Designing a minibinder against a hydrogenase maturation protease

The target is the hydrogenase maturation protease from Chloroflexota.

Target sequence: MQPVLRTRIIGLGNPILGDDGIGWRVAEQIEKEIEAKRNLYPHLSIDIQMFSLGGLSLMEQMIDTDAVILIDAIQTGHHPIGSVYKLGLHDLPNFSAAHTTSAHDTSLQNALQAGRLMGAHLPEIIHIVAIEVEKVYEFSDQLSPPVEQAIPLACQAVWDYLSELEAIR

Starting binder, a 68-residue minibinder: MKSKREKEAKEILKYADKNTDDPQLKAQIEEAVEFFLEHPDLNYKKLFKRAKFQIKLMKRRKKKKKKR

In silico complex, binder last:
Amino acid sequence: MQPVLRTRIIGLGNPILGDDGIGWRVAEQIEKEIEAKRNLYPHLSIDIQMFSLGGLSLMEQMIDTDAVILIDAIQTGHHPIGSVYKLGLHDLPNFSAAHTTSAHDTSLQNALQAGRLMGAHLPEIIHIVAIEVEKVYEFSDQLSPPVEQAIPLACQAVWDYLSELEAIR
Amino acid sequence: MKSKREKEAKEILKYADKNTDDPQLKAQIEEAVEFFLEHPDLNYKKLFKRAKFQIKLMKRRKKKKKKR
């Protein structure tokens, strides 16, 4: 009998800043769909959370999990708005600064290192679903059309990661 | 010019301090206020309405979580 892999899906961003809310919207959509799909993942314990946190605070929300899927906006400027990326943690060098109030926040990588040195149980597997956005100049819970249209593809990337995790078990 | 928008920003932040202790929600509102200050064309009433709604929404979610 294989132990259940504790898996947390985390929607990140600021839901009152337009397209920066895409991570929350994708996580909400996964939350709506997950109950019909749990039988596909018998070896995963899946919970879904949404946060506007980074750095040490975000690391704290990963304690006592085995795998994490982060869902987040990214502003590369290199691909069309609404493009979906599947990334690892090391592909996002300024990740924590993108989602909180200050560039002074410790990077998620540094927070994870510190937490592990302090003896916290932190996930060995961290996957990222990122969605290309433009900087949003609006106080709104609405997504722009191309980012709204990215939700199904972003959700599929999450389901693909969950299938990958299930296959490893 | 700057002092009016700065007073408006302080009003929203003061409202958030009085109405929530949630650090996540404070961070959301602080980021939105910084955005407002950087972009003079953005609407104060829209920001404040959105901030108030978000505070109310998160209080409802916190109450449901405690009951479980």
């Amino acid at each position: 009998m294989q132990p259940v892999l504790r898996t947390r899906i985390i929607g990140l961003g600021n839901p009152i800043l337009g397209d920066d809310g895409i991570g929350w919207r994708v996580a909400e959509q996964i939350e709506k769909e997950i109950e019909a799909k749990r039988n596909l993942y018998p070896h995963l314990s899946i919970d879904i959370q949404m946060f506007s946190l980074g750095g040490l605070s975000l690391m704290e929300q990963m304690i006592d999990t085995d795998a994490v899927i982060l869902i987040d906006a990214i502003q590369t400027g290199h691909h069309p708005i609404g493009s979906v990326y599947k990334l690892g943690l090391h592909d996002l060098p300024n990740f924590s600064a993108a989602h909180t109030t200050s560039a002074h926040d410790t990077s998620l990588q540094n927070a994870l290192q510190a937490g592990r040195l302090m003896g916290a149980h932190l996930p060995e597997i961290i996957h990222i679903v990122a969605i290309e956005v433009e900087k949003v100049y609006e106080f709104s819970d609405q997504l722009s059309p191309p980012v709204e249209q990215a939700i199904p593809l972003a959700c599929q990337a999450v389901w693909d990661y969950l299938s990958e995790l299930e296959a490893i078990r | 010019m700057k002092s009016k928008r700065e007073k408006e920003a302080k009003e929203i932040l003061k409202y958030a301090d009085k109405n929530t202790d949630d650090p996540q929600l404070k961070a959301q509102i602080e980021e939105a206020v910084e955005f407002f200050l950087e972009h003079p064309d953005l609407n104060y009433k829209k920001l404040f309405k959105r901030a108030k709604f978000q505070i109310k929404l998160m209080k409802r979610r916190k109450k449901k979580k405690k009951k479980r």

The structures here are computer models, and every effect on binding is a prediction drawn from them, not a measurement.

Round 1. The predicted outcome of glutamine in place of Glu31, valine in place of Phe35 and arginine in place of Leu57 for engagement of the target is a large improvement. All three become part of the current lead. Binder residues 31 and 35 lie on helix 2, and residue 57 lies on helix 3. The binder's Glu31 hydrogen-bonds to target Asn14 and packs against target Leu17, but it also sits near target Asp20, which carries the same negative charge. Gln31 keeps the bond to Asn14, adds one from its side chain to the backbone of target Ser52, and touches target Thr100. Val35 still covers target Tyr137 and Phe139 with a smaller side chain. Leu57 has no steady contact, whereas Arg57 forms a salt bridge with target Glu28. Nearby, the binder's Arg61 picks up a salt bridge with target Glu31 and a contact with target Met50. A plausible reason for the gain is better charge matching, with one repulsion removed and one attraction added, though the three substitutions can't be separated.

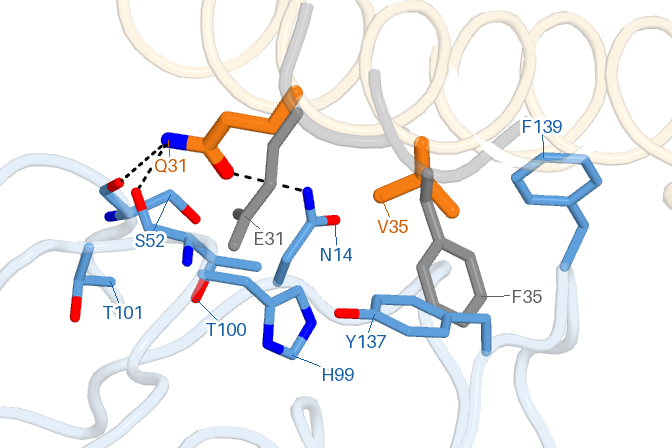
Close-up of glutamine in place of Glu31 and valine in place of Phe35, with the old side chains gray, the new ones orange and the target's residues blue, among them Asn14, Ser52, Thr100, Tyr137 and Phe139. Dashes in these pictures mark polar contacts in a single prediction; a bond that most other predictions lack is treated as absent in the text.

Round 2. The complex formed by the target and the binder bearing methionine in place of Gln28, leucine in place of Lys46 and tryptophan in place of Met58 is likely no different from the one formed by the current lead, which stays as it is. Gln28, on helix 2, lies against target Asn14, Pro15 and Ser52. Its backbone hydrogen-bonds to Asn14 and its side chain to Ser52. Met28 keeps the backbone bond and gives up the one to Ser52, but reaches target Ile16 and Trp24 instead. On helix 3, Leu46 settles against target Phe139, where Lys46 makes only a marginal contact, and Trp58 adds Met50 to the contact Met58 already has with target Trp24. Gln24 of the binder, however, loses its hydrogen bonds to the backbone of target Met50 and Ser52. The added greasy contact may simply be paying for the lost polar ones.

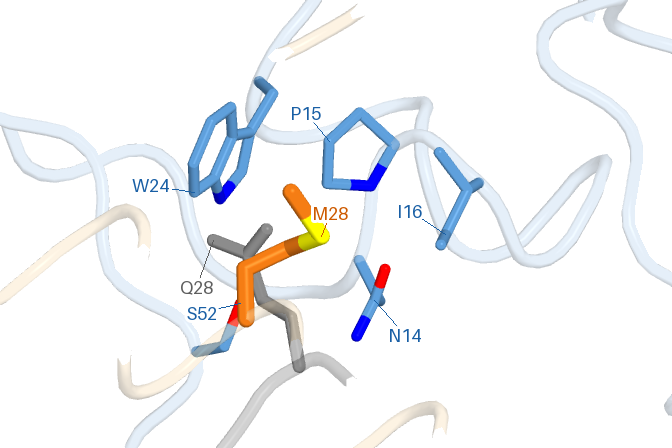
Close-up of methionine in place of Gln28, with target residues Asn14, Pro15, Ile16, Trp24 and Ser52.

Round 3. The binder is altered by valine in place of Arg50 and glutamate in place of Gln54, both on helix 3. Its predicted grip on the target is thereby kept about as it was, and neither substitution is carried forward. Arg50 lies across target Ile16, Phe139 and Ser140 and forms a salt bridge with target Asp141. Val50 keeps the three packing contacts and loses the salt bridge. Glu54 stays on Ile16, as Gln54 does, and also touches target Pro15. The likely inference is that the charge pair with Asp141 contributes little here, since its loss goes with no clear penalty.

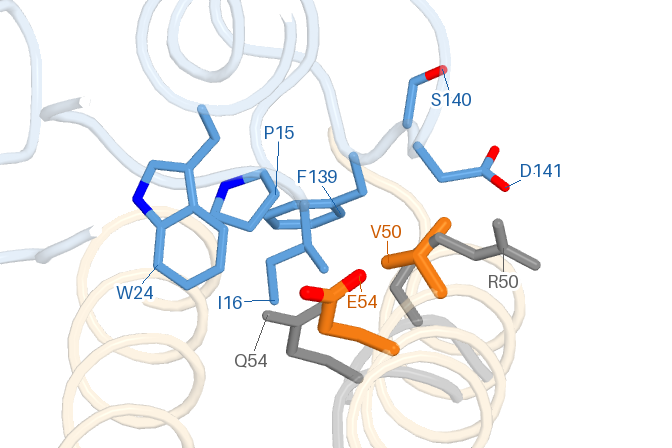
Close-up of valine in place of Arg50 and glutamate in place of Gln54, with target residues Pro15, Ile16, Phe139, Ser140 and Asp141 among those drawn.

Round 4. Checked in silico, alanine in place of Gln28 together with glutamate in place of Gln54 looks like a binder downgrade, so the current lead stands. Ala28 retains the backbone hydrogen bond to target Asn14 and some contact with Pro15, but its short side chain can't reach Ser52 to bond with it, and the packing on Asn14 and Ser52 goes too. Glu54 now touches Pro15 rather than Ile16. The binder's Ala32 also shifts from target Phe139 to Leu17. The simplest inference is that alanine is too small to fill the space at position 28, although the second substitution clouds the comparison.

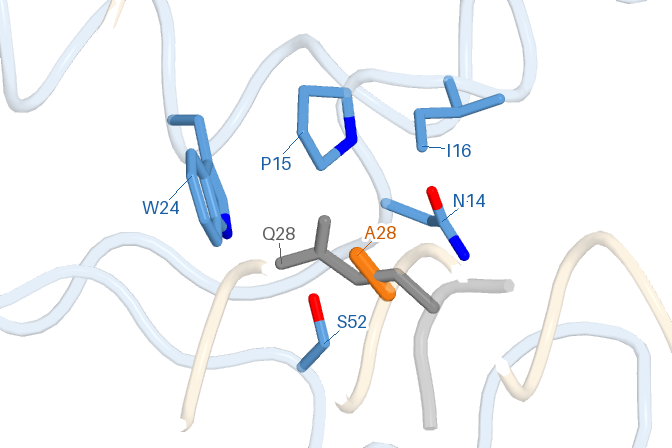
Close-up of alanine in place of Gln28, with target residues Asn14, Pro15, Ile16, Trp24 and Ser52.

Round 5. The predicted outcome of asparagine in place of Gln24 and tyrosine in place of Arg50 for engagement of the target is an improvement, and both substitutions join the current lead. Residue 24, on helix 2, hydrogen-bonds through its side chain to the backbone of target Met50 and Ser52. Asn24 keeps both bonds and its contact with Phe51, losing only some packing on Ser52. On helix 3, Tyr50 gives up Arg50's salt bridge with target Asp141 but lies against Asp141 as well as Ile16, Phe139 and Ser140. Elsewhere, the salt bridge from Arg57 to target Glu28 drops out of the model, as does Arg61's contact with Met50. An aromatic ring suits the mixed surface under position 50, which may help, but the gain belongs to the pair.

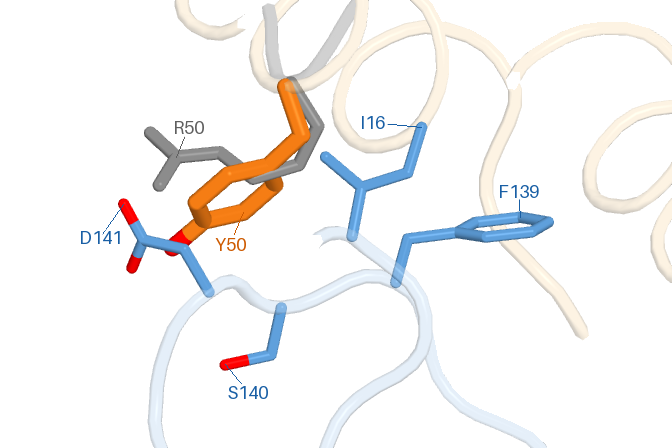
Close-up of tyrosine in place of Arg50, with target residues Ile16, Phe139, Ser140 and Asp141.

Round 6. The complex formed by the target and the binder bearing glutamate in place of Gln54 is likely no different from the one formed by the current lead, and Gln54 stays. This time the substitution on helix 3 is tested alone. Glu54 holds on to target Ile16 and adds Pro15, while the salt bridge between Arg57 and target Glu28 reappears. Glutamine and glutamate are nearly the same size, which probably explains why they do similar work against these two nonpolar residues.

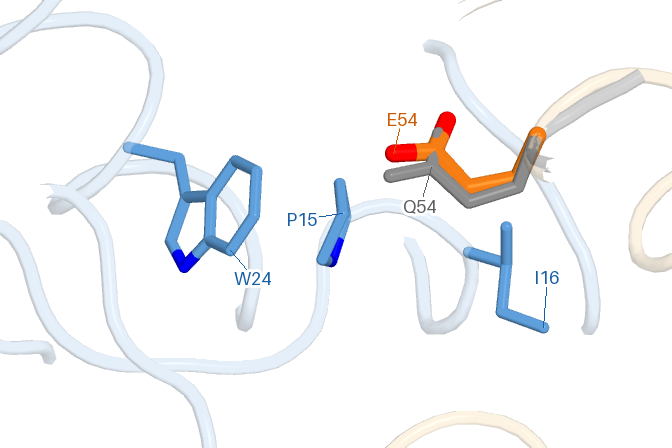
Close-up of glutamate in place of Gln54, with target residues Pro15, Ile16 and Trp24.

Round 7. The binder is altered by alanine in place of Gln28 and phenylalanine in place of Arg61. Its predicted grip on the target is thereby loosened, and the lead is unchanged. Ala28 bonds through its backbone to target Asn14 and Ser52, yet all the side-chain packing on Asn14, Pro15 and Ser52 disappears. On helix 3, Arg61 forms a salt bridge with target Glu31. Phe61 lies against Glu28, Glu31 and Met50 but cannot pair with an acid. Asn24 also loses its bond to the Ser52 backbone. Lost side-chain reach at 28 and lost charge at 61 could each contribute.

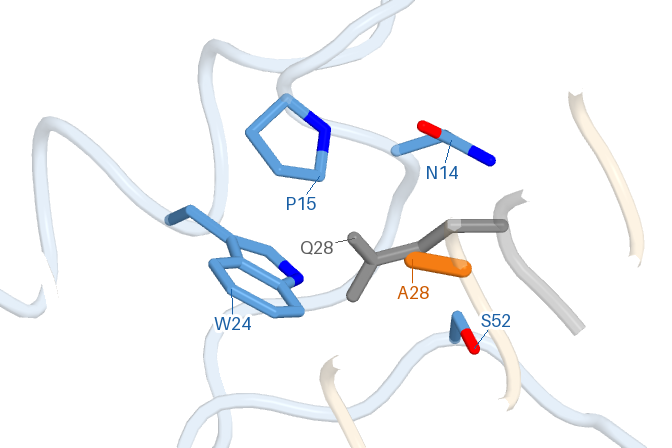
Close-up of alanine in place of Gln28, with target residues Asn14, Pro15, Trp24 and Ser52.

Round 8. Checked in silico, phenylalanine in place of Ala51 looks like a binder upgrade, and it is carried forward. Ala51, on helix 3, scarcely reaches target Ile16, while Phe51 packs firmly against it. Around it, the binder's Asn24 gains contact with target Trp24 and Gln54 gains Pro15, at the cost of Lys46's contact with Phe139. As the only substitution made, it can take the credit: a large nonpolar side chain probably covers the exposed isoleucine that alanine leaves largely bare.

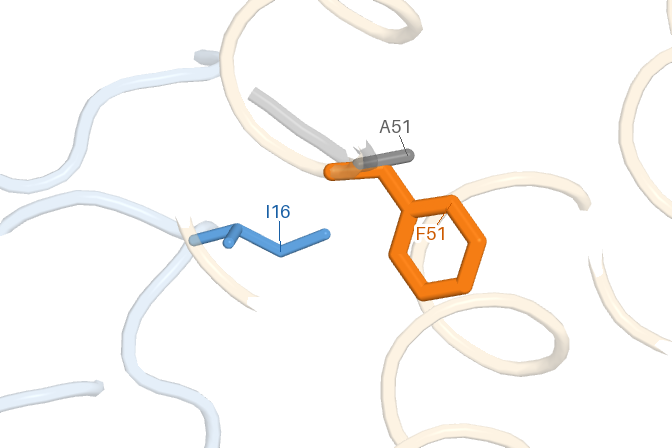
Close-up of phenylalanine in place of Ala51, with target residue Ile16.

Round 9. The predicted outcome of proline in place of Phe36, glutamine in place of His39 and lysine in place of Arg61 for engagement of the target is a large loss, and none is kept. Phe36, on helix 2, packs on target Phe139, and Pro36 has no steady contact. His39, in the loop that follows, rests on target Tyr137, which Gln39 hardly meets. Arg61 gives up both its salt bridge with target Glu31 and its contact with Met50 when it becomes lysine, despite the retained positive charge. Leu42 also comes away from Tyr137. Proline fits poorly within a helix, so it may disturb helix 2, but the three changes can't be told apart.

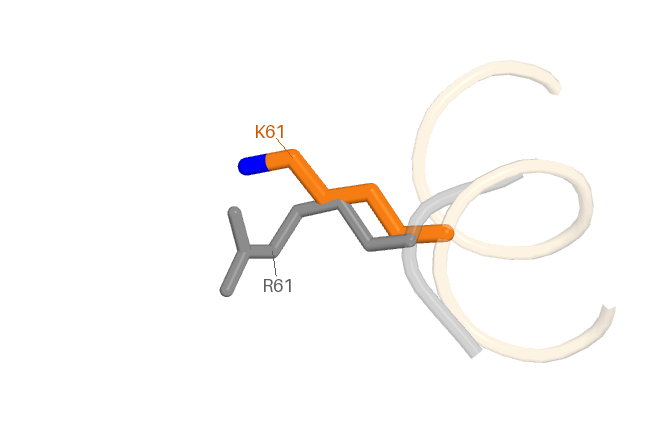
Close-up of lysine in place of Arg61, with the old binder laid onto the new pose and no target residue close enough to be drawn.

Round 10. The complex formed by the target and the binder bearing valine in place of Ala27, tryptophan in place of Tyr50 and glutamine in place of Arg61 is likely far looser than with the current lead, which remains in place. Val27, on helix 2, touches the same target residues as Ala27, Ser52 and Leu53. Trp50 keeps Ile16, Phe139 and Ser140 but loses Asp141. Gln61 is left with no steady contact, so the salt bridge to target Glu31 and the packing on Met50 vanish. Gln31's bond to the Ser52 backbone goes as well. Losing the charge at position 61 is a reasonable partial explanation, but added bulk at 27 or 50 may matter just as much.

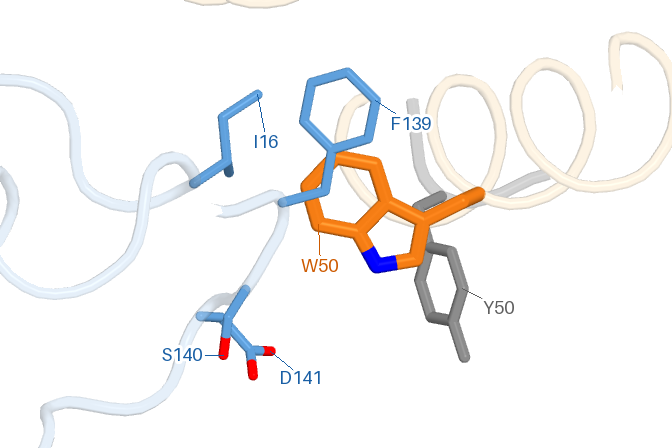
Close-up of tryptophan in place of Tyr50, with the old binder laid onto the new pose and target residues Ile16, Phe139, Ser140 and Asp141.

Round 11. The binder is altered by tryptophan in place of Leu47. Its predicted grip on the target is thereby loosened, and Leu47 stays. This helix 3 residue packs on target Phe139, and so does Trp47. Tyr50 even gains side-chain hydrogen bonds to the backbone of Ile16 and Ser140, while losing Asp141. Val35 loses Thr100, and Gln54 loses Pro15. These modest shifts don't fully explain the drop; the larger side chain may simply fit less well.

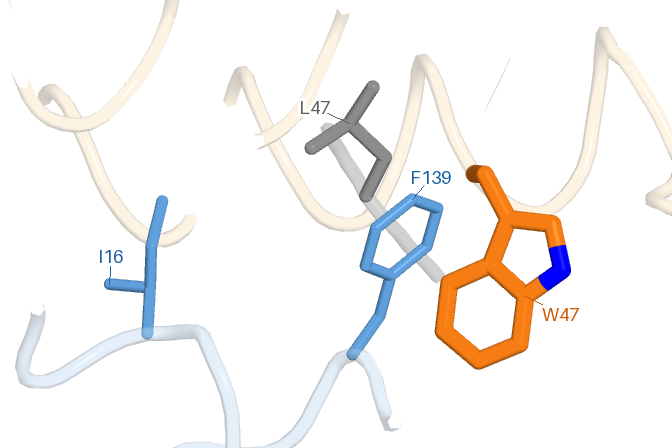
Close-up of tryptophan in place of Leu47, with target residues Ile16 and Phe139.

Round 12. Checked in silico, isoleucine in place of Leu47 together with alanine in place of Arg68 looks like a binder downgrade, and the lead is unchanged. Ile47 still packs on target Phe139, and Lys46 joins it there. Arg68, near the end of the chain, only grazes target Glu35, and Ala68 does not reach it. Val35 again loses Thr100. The contacts offer no clear reason. Isoleucine is as greasy as leucine but differently branched, so shape may count at 47, if that is the substitution responsible.

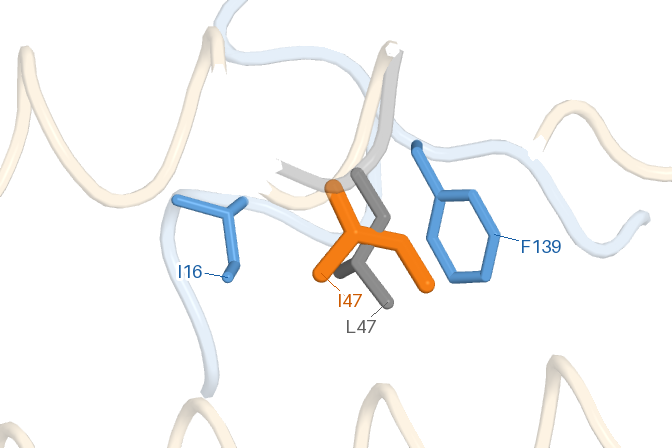
Close-up of isoleucine in place of Leu47, with target residues Ile16 and Phe139.

Round 13. The predicted outcome of lysine in place of Phe53 for engagement of the target is no real change, and Phe53 is retained. Phe53, on helix 3, makes only slight contact with target Asp141. Lys53 forms a salt bridge with it, as opposite charges should allow, and Gln31 gains contact with Thr100. The extra charge pair brings no visible benefit, much as losing the one from Arg50 to the same aspartate brings no clear harm in round 3.

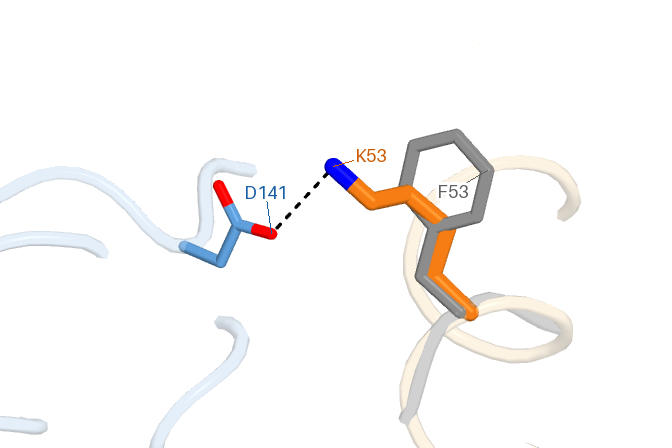
Close-up of lysine in place of Phe53, with target residue Asp141.

Round 14. The complex formed by the target and the binder bearing valine in place of Tyr50 is likely no different from the one formed by the current lead, so Tyr50 remains. Val50 keeps target Ile16 and Ser140 but is too small to hold Phe139 and Asp141 as well. Phe51 also loses its packing on Ile16. In partial exchange, Gln28 reaches Ile16 and Lys46 reaches Phe139, which may offset the loss. Position 50 thus appears tolerant, and the tyrosine can't be assumed to have driven the gain in round 5.

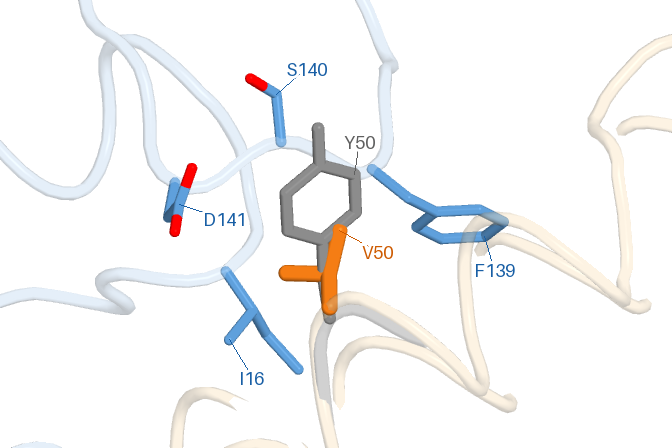
Close-up of valine in place of Tyr50, with target residues Ile16, Phe139, Ser140 and Asp141.

Round 15. The binder is altered by leucine in place of Asn43. Its predicted grip on the target is thereby kept about as it was, and Asn43 stays. This loop residue lies at the fringe of target Phe139, and Leu43 gets no closer. With so little contact either way, the flat result is unsurprising.

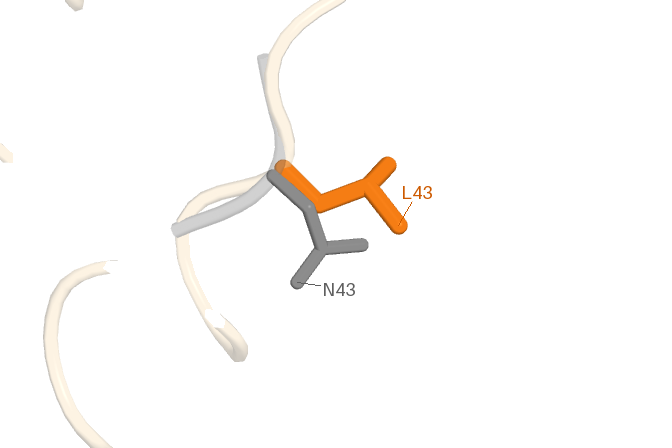
Close-up of leucine in place of Asn43, with no target residue close enough to be drawn.

Round 16. Checked in silico, alanine in place of Gln28 with glutamate in place of Gln54, now on a lead that carries Asn24, Tyr50 and Phe51, looks like a binder downgrade, and neither is adopted. Ala28 again keeps its backbone bond to target Asn14 and a contact with Pro15, but loses the bond to Ser52 and the rest of the packing. Glu54 holds Pro15 and Ile16 and forms a salt bridge with target Arg25, though it also sits near the like-charged Glu28 and Asp141 of the target. As glutamate at 54 is neutral by itself in round 6, the shortened side chain at 28 is the likelier culprit.

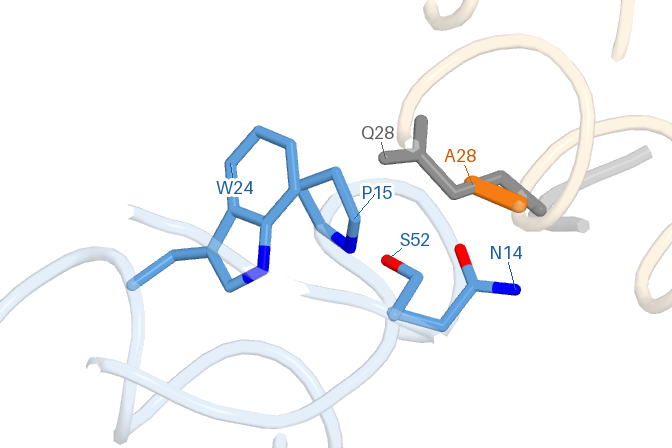
Close-up of alanine in place of Gln28, with target residues Asn14, Pro15, Trp24 and Ser52.

Round 17. The predicted outcome of alanine in place of Gln28 and phenylalanine in place of Arg61 for engagement of the target is a loss, and the lead holds. Ala28 is left with just its backbone bond to target Asn14. Phe61 packs on Glu28, Glu31 and Met50 but forfeits the salt bridge with Glu31. Phe51 also loses its packing on Ile16. The inference from round 7 still fits: a small residue at 28 and an uncharged one at 61 both give something up, in unknown proportion.

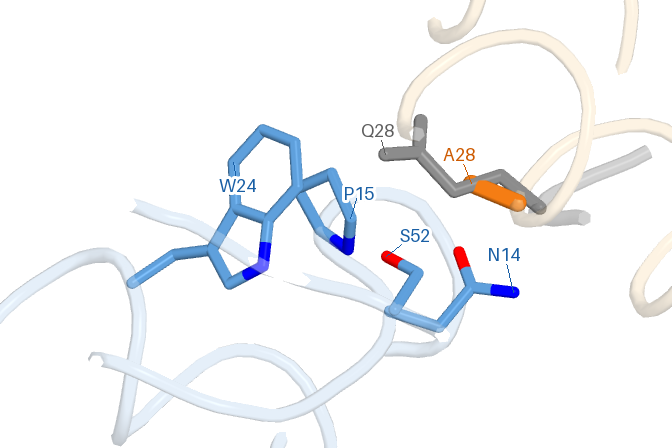
Close-up of alanine in place of Gln28, with target residues Asn14, Pro15, Trp24 and Ser52.

Round 18. The complex formed by the target and the binder bearing serine in place of Asn43 and valine in place of Tyr50 is likely no different from the one formed by the current lead, and neither substitution is taken up. Ser43 stays at the margin of target Phe139, as Asn43 does. Val50 repeats its earlier pattern, keeping Ile16 and Ser140 and losing Phe139 and Asp141, while Gln28 reaches Ile16 and Lys46 reaches Phe139. Small polar and larger nonpolar residues at 43 seem equally acceptable, probably because the position hardly meets the target.

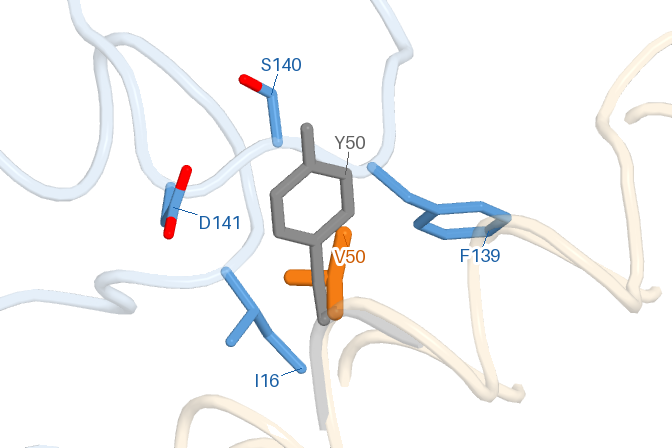
Close-up of valine in place of Tyr50, with target residues Ile16, Phe139, Ser140 and Asp141.

The best design overall is the lead set in round 8. It differs from the start by Asn24, Gln31, Val35, Tyr50, Phe51 and Arg57, and is predicted to bind far better than the start.

Final binder: MKSKREKEAKEILKYADKNTDDPNLKAQIEQAVEVFLEHPDLNYKKLFKYFKFQIKRMKRRKKKKKKR

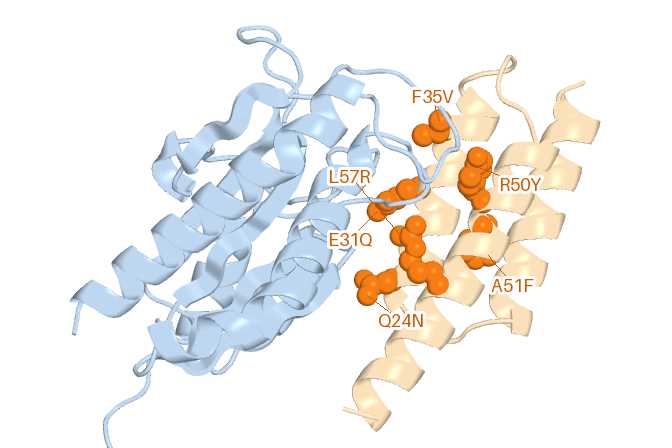
The whole final complex, with the target pale blue, the binder pale orange and the side chains that differ from the start shown as orange spheres.

What this target seems to want is a binder that matches a polar edge on one side and covers a greasy patch on the other. On helix 2, the predictions favor side chains that can hydrogen-bond around target Asn14 and Ser52: asparagine at 24, and glutamine at 28 and 31. Position 28 needs length. Alanine there accompanies a loss all four times, always with a partner, while methionine, also in company, holds level. Glutamine at 31 avoids a negative charge near target Asp20, though its share of the first gain is unknown.

Over target Ile16 and Phe139, the predictions favor nonpolar cover. Phenylalanine at 51 is the clearest lesson, since it improves the design alone. Leucine at 47 is worth leaving: tryptophan alone does worse, and so does isoleucine, though with a second change. Position 50 accepts tyrosine or valine about equally in the final setting, while tryptophan has appeared only within a failing trio. Phenylalanine at 36 and histidine at 39 contact Phe139 and Tyr137, and proline within helix 2 is best avoided, although their replacements were tested only together.

Facing the acidic target residues Glu28 and Glu31, arginine suits positions 57 and 61. Phenylalanine, lysine and glutamine at 61 all coincide with losses, but never alone. Charge pairs with Asp141 appear to matter less. Positions 43 and 54 tolerate the changes tried, so they offer freedom more than gain. Overall, the predictions favor filling the space over Ile16, keeping reach at 28 and placing positive charge near the target's acids, while avoiding shortened side chains at the polar edge.